# Nanobody design against a Desulfotalea psychrophila phage-related protein

The target is a phage-related protein from Desulfotalea psychrophila, or possibly one domain of it.

Target sequence: MMGMKWKISFYSEKVEKRTLAFSAGILANFIHIVDMMEDLGPSLGEPYTKAFGNGLFEIRARGKEGIGRSFFGTLKGREIIILHSFVKKSQKTPQKEIKVATKRLKKVK

The site is a mostly helical surface, with a hydrophobic patch bordered by acidic residues and a neighboring strand. The binder is a 119-residue nanobody, numbered sequentially rather than by an antibody scheme.

Starting sequence: QVQLQESGGGLVQAGGSLRLSCAASGTDFSKDVMGWYRQAPGKQREWVAGIAPDGRQLYADFVKGRFTISRDNAKNTVFLQMNSLKPEDTAVYYCNRILLFDLSQRGPWGKGTQVTVSS

This is the structural model for those sequences.
Amino acid sequence: MMGMKWKISFYSEKVEKRTLAFSAGILANFIHIVDMMEDLGPSLGEPYTKAFGNGLFEIRARGKEGIGRSFFGTLKGREIIILHSFVKKSQKTPQKEIKVATKRLKKVK
Amino acid sequence: QVQLQESGGGLVQAGGSLRLSCAASGTDFSKDVMGWYRQAPGKQREWVAGIAPDGRQLYADFVKGRFTISRDNAKNTVFLQMNSLKPEDTAVYYCNRILLFDLSQRGPWGKGTQVTVSS
Repeated sequence: MMGMKWKISFYSEKVEKRTLAFSAGILANFIHIVDMMEDLGPSLGEPYTKAFGNGLFEIRARGKEGIGRSFFGTLKGREIIILHSFVKKSQKTPQKEIKVATKRLKKVK
Repeated sequence: QVQLQESGGGLVQAGGSLRLSCAASGTDFSKDVMGWYRQAPGKQREWVAGIAPDGRQLYADFVKGRFTISRDNAKNTVFLQMNSLKPEDTAVYYCNRILLFDLSQRGPWGKGTQVTVSS
């Protein structure tokens, strides 16, 4: 069976820049996870991704510097769109980060 | 038109070293995260290493300090120094952009350069 590739993009240049601002270890893990998603799709599952419901997912990029978080959604035609990136400072994801990602997902659907 | 030309592969004994080069033309990659991928026969292409515009070096876990990525932006060229090579490193090695802003995919892949590591 031929591998079906997923297209991965950023919501905006600002989101891309925030993602590139991850420390080296976190960014390396983010790239690894994105590479797997291109081949395997968005539903990798823990420890790599977490589903939040209503079409919203999170990449969990772990490095020695901490954990980077990138919310993403999916669009028709096997497209994954990175909606919001941040570094988590506590175990609980702040509601404001979820709201940003949810609003952006609604705009692209 | 964008073209990528990989070189520097060859046959080497286990424990040996190779230096790969990737020359890009048709566009300026100096502001992109560039990187190396590899693909063994019958396997999926996998990410090996990347280098950010600011020079930060990024590696897959299996590299374990054996490879070093670098870039020369003036020559639009990316390098991969591979040391302590193992038979499982045998693959065709490709370079390309790793992360893209717009909804477009990476540009066309080059022909790659074959690395063969004998035991």

Nothing here is measured; all structures and outcomes are computed.

At the start, the binder's framework Trp47 lies against target Ala28, Ile31, His32 and Asp35, with a backbone hydrogen bond to Asp35. CDR2 meets the target between Leu20 and Ala28, while CDR3 reaches both the helical surface and the strand. Each round applies script-chosen swaps to the parent sequence, meaning the best design so far. Swapped residues always belong to the binder.

1. Applied to the parent sequence, p.Ile98Met and p.Phe101Arg in CDR3 are predicted to disfavor binding. In the parent, Ile98 rests on target Ile31, while Phe101 contacts target Phe10 and Ser12 and pairs its backbone with Phe10. The variant cannot be placed reliably, so a poorer hydrophobic fit is only a possible explanation.

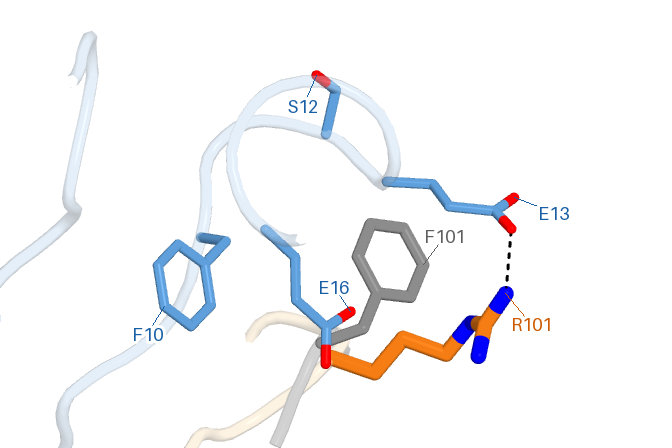
The p.Phe101Arg swap near target Phe10, Ser12, Glu13 and Glu16, with the old side chain gray, the new one orange and target residues blue. Here and below, any dashes link polar atoms that lie close in one sampled model; the discussion ignores those that don't recur across predictions.

2. What p.Arg56Lys in CDR2 with p.Phe101Ser and p.Gln105Glu in CDR3 does to predicted binding is reduce it. Arg56 hydrogen-bonds to the target backbone at Leu20 and Phe22, an arrangement that the shorter lysine may not reproduce. The Phe101 ring also goes, while Gln105 has no stable contact to lose. The new binding geometry is uncertain.

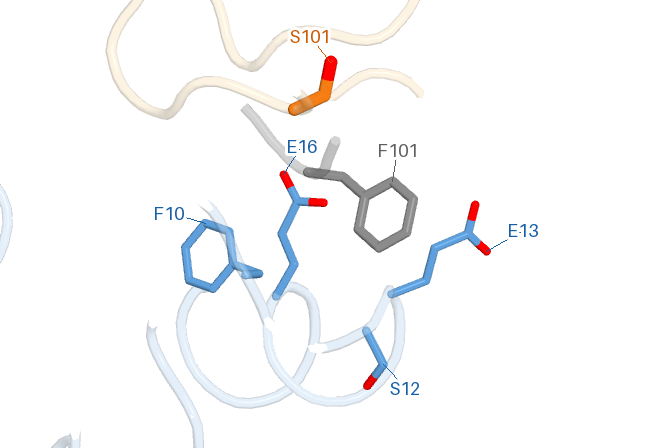
The p.Phe101Ser swap beside target Phe10, Ser12, Glu13 and Glu16.

3. With p.Val33Ile in CDR1, p.Arg56Glu in CDR2 and p.Asp102Tyr in CDR3, the modelled complex seems much more loosely bound. Val33 and Asp102 only graze target Leu20 and Ser9, respectively. Glutamate cannot donate the hydrogen bonds that arginine offers to a backbone, which may matter, although there is no dependable structure to confirm it.

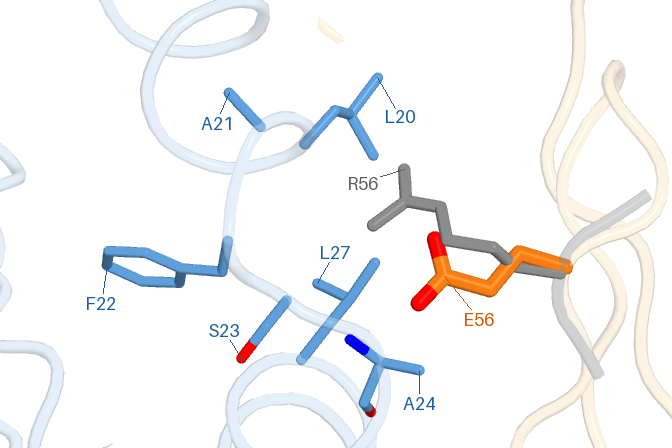
The p.Arg56Glu swap overlaid on the parent's pose, near target Leu20 and Phe22.

4. Applied to the parent sequence, the CDR3 swaps p.Leu99Arg, p.Phe101Tyr and p.Leu103Phe strongly disfavor predicted binding. Leu99 sits among target Leu20, Leu27, Phe30 and Ile31, whereas Leu103 has no lasting partner. Burying a charge in that hydrophobic patch is plausibly costly, but the variant's contacts are unresolved.

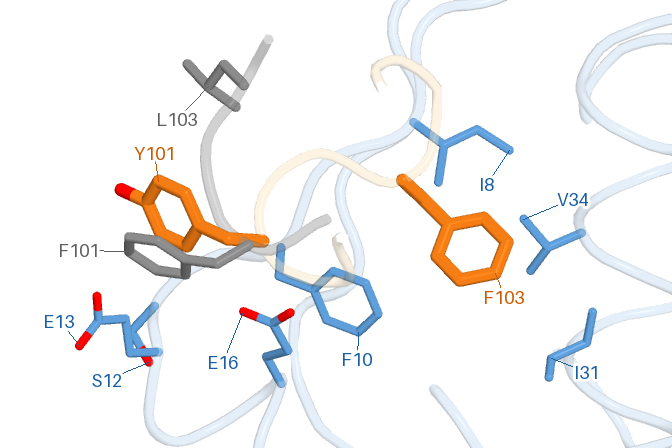
The p.Phe101Tyr and p.Leu103Phe swaps, with target Ile8, Phe10, Ile31 and Val34.

5. The p.Ser104Asn and p.Arg106Gln variant of CDR3 greatly reduces predicted binding relative to the parent. Ser104 only brushes target Lys7, but Arg106 forms a salt bridge with target Glu38. Neutral glutamine cannot keep that charge pair, a possible reason why the variant has no trustworthy placement.

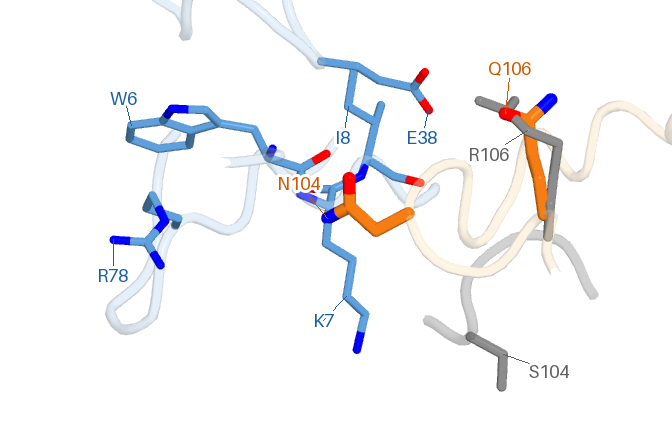
The p.Ser104Asn and p.Arg106Gln swaps overlaid on the parent's pose, near target Lys7 and Glu38.

6. With p.Leu99Gly, p.Phe101Asp and p.Asp102Arg, the computed complex seems far more loosely bound. The swaps remove the leucine on the helical patch and the ring beside target Phe10, and reverse a charge near target Ser9. Lost hydrophobic contact may be responsible, though the new arrangement is unclear.

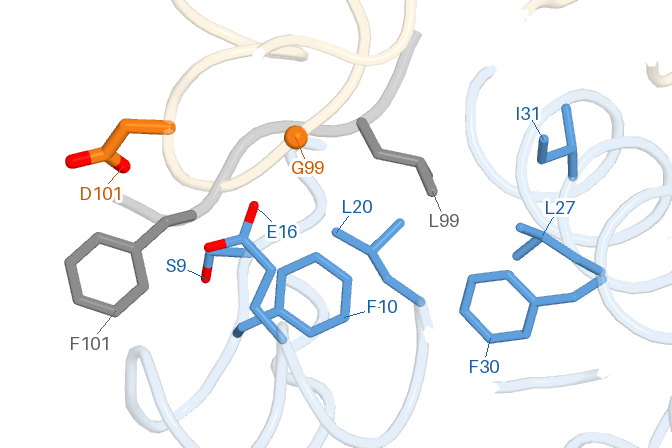
The p.Phe101Asp and p.Leu99Gly swaps overlaid on the parent's pose, with target Phe10, Leu20, Leu27 and Phe30.

7. Applied to the parent sequence, p.Leu99Tyr, p.Phe101Arg and p.Leu103His are expected to disfavor binding heavily. All three make CDR3 more polar, including the positions facing target Phe30 and Phe10. Tyrosine's hydroxyl may suit the hydrophobic patch poorly, but no reliable pose emerges and no swap is isolated.

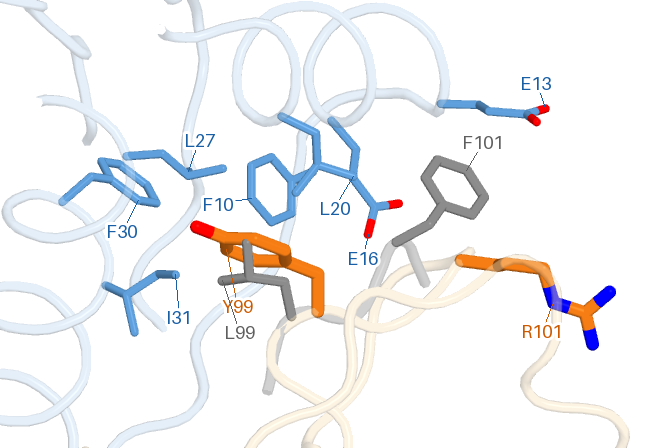
The p.Leu99Tyr and p.Phe101Arg swaps among target Phe10, Leu20, Leu27, Phe30 and Ile31.

8. What p.Leu99Phe with p.Leu103Gln does to predicted binding is improve it, and this variant becomes the parent sequence. Phe99 shows no persistent contact where leucine had packed into the helical patch, and Gln103 gains only a light touch on target Ile8. Position 99 stays hydrophobic, but the contacts do not explain the gain.

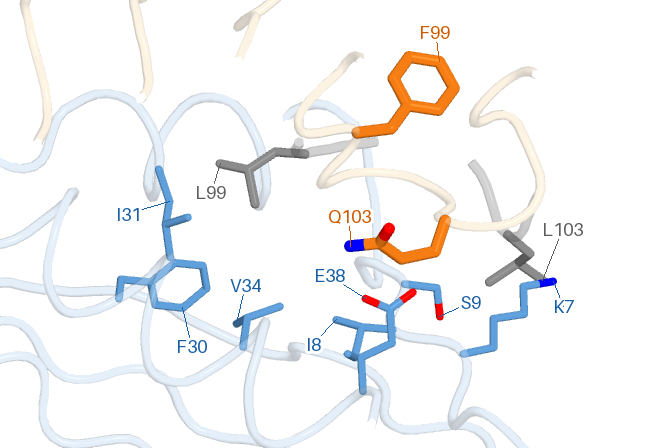
The p.Leu99Phe and p.Leu103Gln swaps, with target Ile8, Phe30, Ile31 and Val34.

9. With p.Leu58Trp in CDR2 and p.Leu100Val and p.Ser104Trp in CDR3, the modelled complex seems much more loosely bound. Trp58 adds target Leu20 to leucine's contacts with Ala24 and Leu27, and Val100 retains only a faint contact with target Glu16. Trp104, unlike serine, lies on target Ile8, Phe10 and Val34 and pairs its backbone with Ile8. The binder shifts, linking its Gln103 to target Lys7 and its Arg106 to target Asp35, but its Trp47 loses target His32 and Asp35. The new contacts apparently do not compensate.

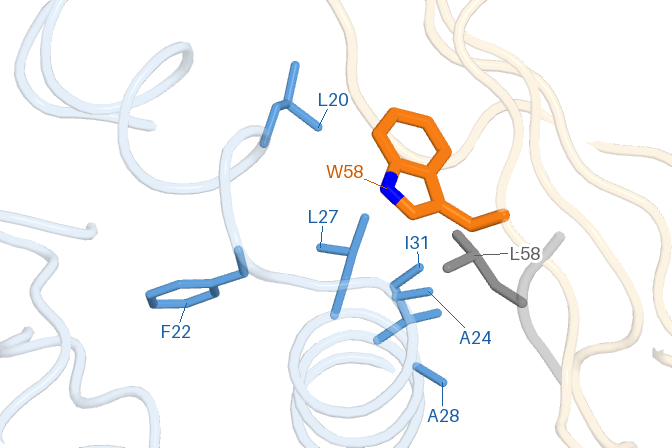
The p.Leu58Trp swap against target Leu20, Ala24 and Leu27.

10. Applied to the parent sequence, p.Leu100Gly, p.Phe101Trp and p.Arg106Gly sharply disfavor predicted binding. Position 101 trades packing against target Ser12 and Glu13 for a glancing contact with Ile8. Position 106 loses its light touch on target Glu38, and position 100 stays marginal. The binder moves, and its Trp47 leaves target His32. Two glycines may also make the loop too flexible.

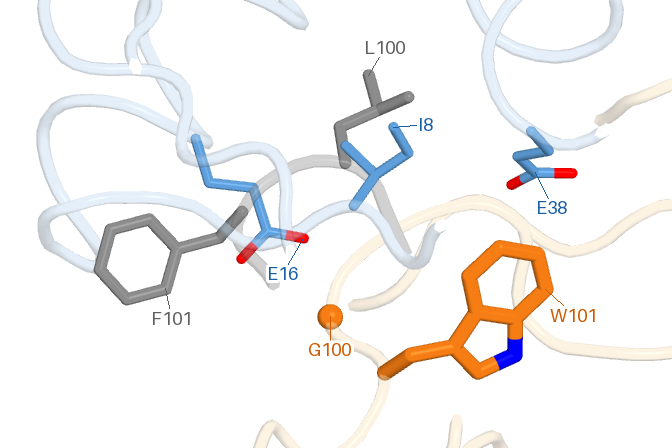
The p.Phe101Trp and p.Leu100Gly swaps near target Ile8, Glu16 and Glu38, with the parent overlaid on the new pose.

11. The p.Leu58Val and p.Asp102Ile variant reduces computed binding relative to the parent. Val58 keeps target Ala24 and Leu27 and adds Ala28. Ile102 skims target Ser9, Phe10 and Tyr11, where aspartate had no regular contact. Nothing in these changes accounts for the loss.

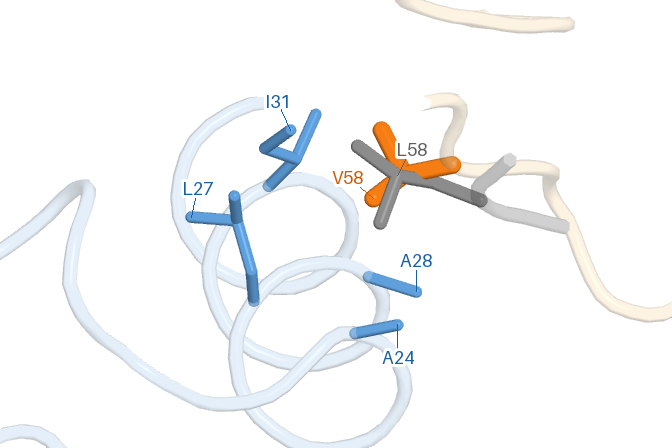
The p.Leu58Val swap beside target Ala24, Leu27, Ala28 and Ile31.

12. With p.Gln103Asn and p.Ser104Gly, the predicted complex seems about as tightly bound, and the parent is retained. A faint contact from position 103 to target Ile8 gives way to one from position 104 to target Lys7. The binder shifts, taking its Trp47 off target His32 and Asp35 and bringing its Asp61 near the like-charged target Glu65. A new salt bridge from binder Arg106 to target Asp35 may offset those costs.

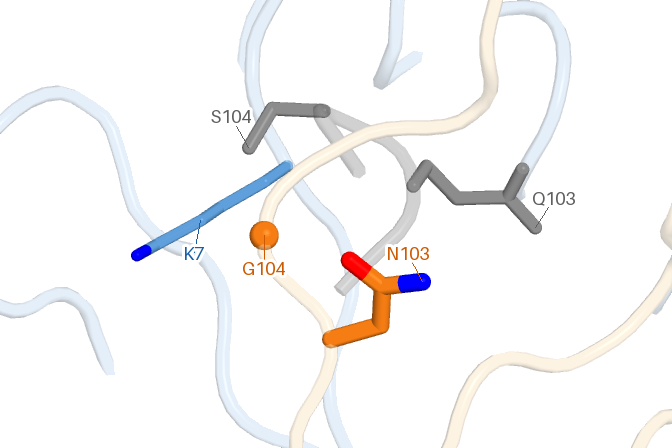
The p.Gln103Asn and p.Ser104Gly swaps near target Lys7, with the parent overlaid on the new pose.

13. Applied to the parent sequence, p.Arg56Trp, p.Leu58Val and p.Leu100Met are predicted to disfavor binding. Trp56 merely grazes target Leu20, giving up arginine's hydrogen bonds. Val58 holds only target Leu27, and position 100 remains peripheral. In the shifted pose, binder Gln103 gains target Ser9 and binder Arg106 pairs with target Asp35, while binder Trp47 again loses His32 and Asp35. The missing hydrogen bonds plausibly contribute.

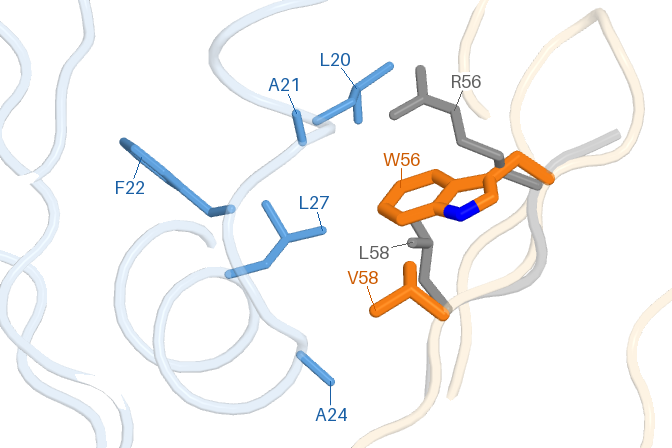
The p.Arg56Trp and p.Leu58Val swaps near target Leu20, Phe22 and Leu27, with the parent overlaid on the new pose.

14. What p.Ala52Leu in CDR2 with p.Ile98Val and p.Leu100Ala in CDR3 does to predicted binding is improve it, and all three carry forward. Leu52 reaches target Leu27, where alanine made no stable contact, and Val98 keeps target Ile31. Ala100 gives up only marginal contacts, and binder Phe101 leaves target Glu13. Better coverage of the hydrophobic patch is a reasonable explanation, though the swaps are not tested separately.

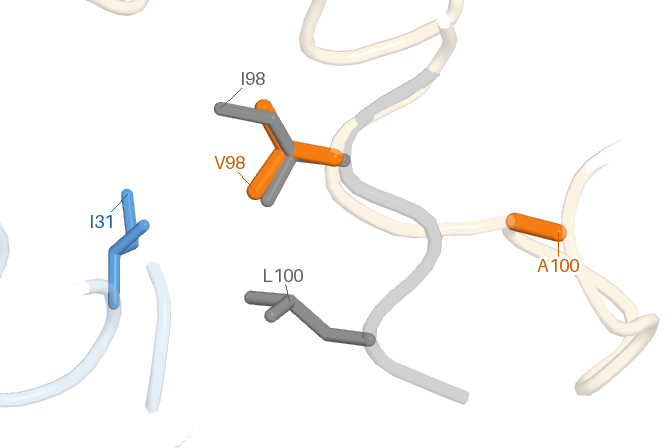
The p.Leu100Ala and p.Ile98Val swaps near target Ile31, with the parent overlaid on the new pose.

15. With p.Val98Tyr, p.Phe101Glu and p.Gln103Tyr, the modelled complex seems far more loosely bound. In the parent, Val98 meets target Ile31, Phe101 now rests on target Glu16, and Gln103 has no consistent partner. Tyr98 could crowd the helix and Glu101 could repel target Glu16, but the variant's position is too uncertain to tell.

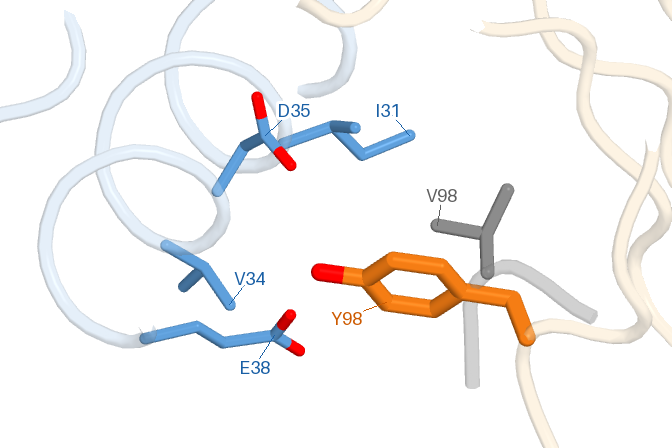
The p.Val98Tyr swap overlaid on the parent's pose, with target Ile31, Val34, Asp35 and Glu38.

16. Applied to the parent sequence, p.Leu58Val, p.Phe101Ser and p.Asp102Ile favor predicted binding and are kept. Val58 adds target Ala28 to Ala24 and Leu27. Ser101 loses the contact with target Glu16, and position 102 remains unengaged. Two of these swaps lost together in round 11, so the difference may lie in Ser101, the swaps inherited from round 14, or both.

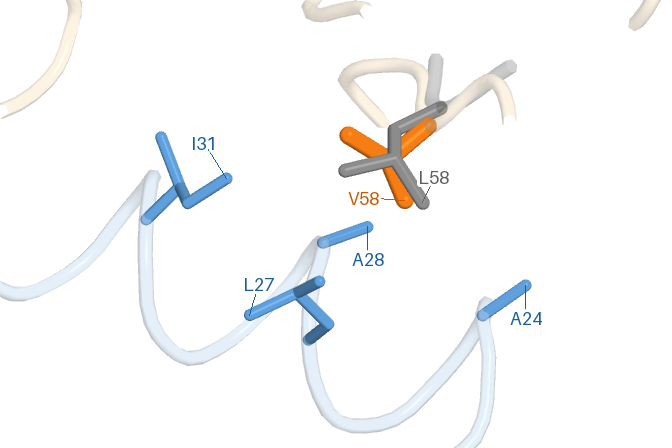
The p.Leu58Val swap facing target Ala24, Leu27, Ala28 and Ile31.

17. The p.Leu52Thr and p.Val98Glu variant greatly reduces expected binding relative to the parent. Packing from position 52 to target Leu27 and from position 98 to target Ile31 fades to slight contact. Polar or charged side chains probably suit these nonpolar partners poorly. The loss comes even though binder Phe99 gains target Val34 and binder Ala100 gains target Lys7.

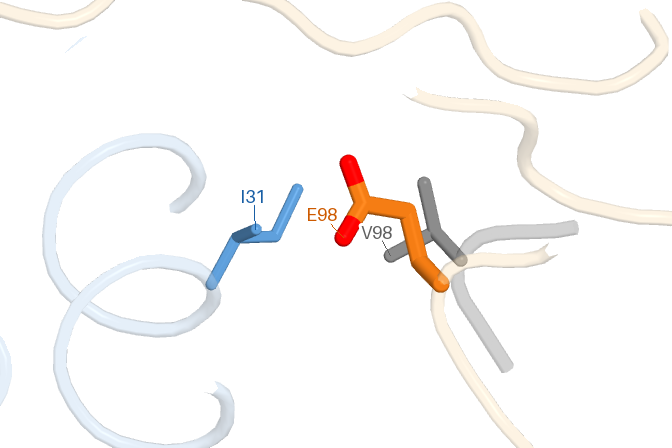
The p.Val98Glu swap beside target Ile31.

The best design comes from round 16 and is predicted to bind far better than the start. It carries p.Ala52Leu, p.Leu58Val, p.Ile98Val, p.Leu99Phe, p.Leu100Ala, p.Phe101Ser, p.Asp102Ile and p.Leu103Gln.

Final sequence: QVQLQESGGGLVQAGGSLRLSCAASGTDFSKDVMGWYRQAPGKQREWVAGILPDGRQVYADFVKGRFTISRDNAKNTVFLQMNSLKPEDTAVYYCNRVFASIQSQRGPWGKGTQVTVSS

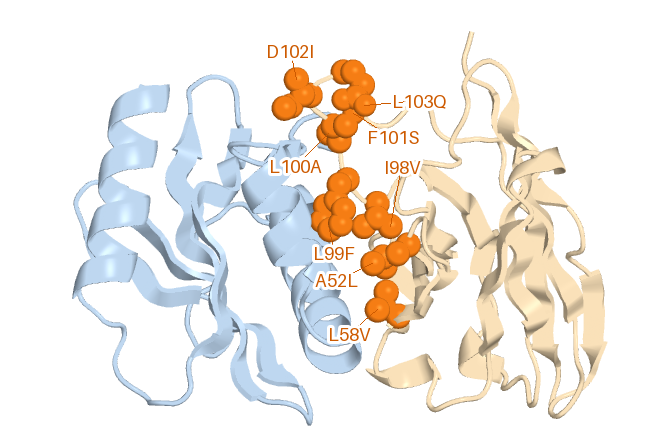
The final complex, with the target pale blue, the binder pale orange and side chains that differ from the start as orange spheres.

The predictions favor hydrophobic coverage of the target's helical patch. In the confidently modelled final interface, binder Val33 meets target Leu20, Leu52 meets target Leu27, and Val58 spans target Ala24, Leu27 and Ala28. Binder Val98 rests on target Ile31, and Phe99 now contacts target Phe10, Phe30 and Ile31. This suggests modest aliphatic side chains at 52, 58 and 98, and a nonpolar ring at 99.

Around that core, the favored design keeps Trp47 against the target helix, Arg56 bonded to the target backbone at Leu20 and Phe22, and Arg106 paired with target Glu38. Small side chains suffice at binder positions 100 and 101, while a possible repulsion between binder Arg45 and target Lys5 remains untested. The predictions argue against charge at 98 or 99, replacing Arg56 or Arg106, and bulky additions that displace Trp47. Every round combines swaps, so these preferences are inferences that may depend on the surrounding sequence.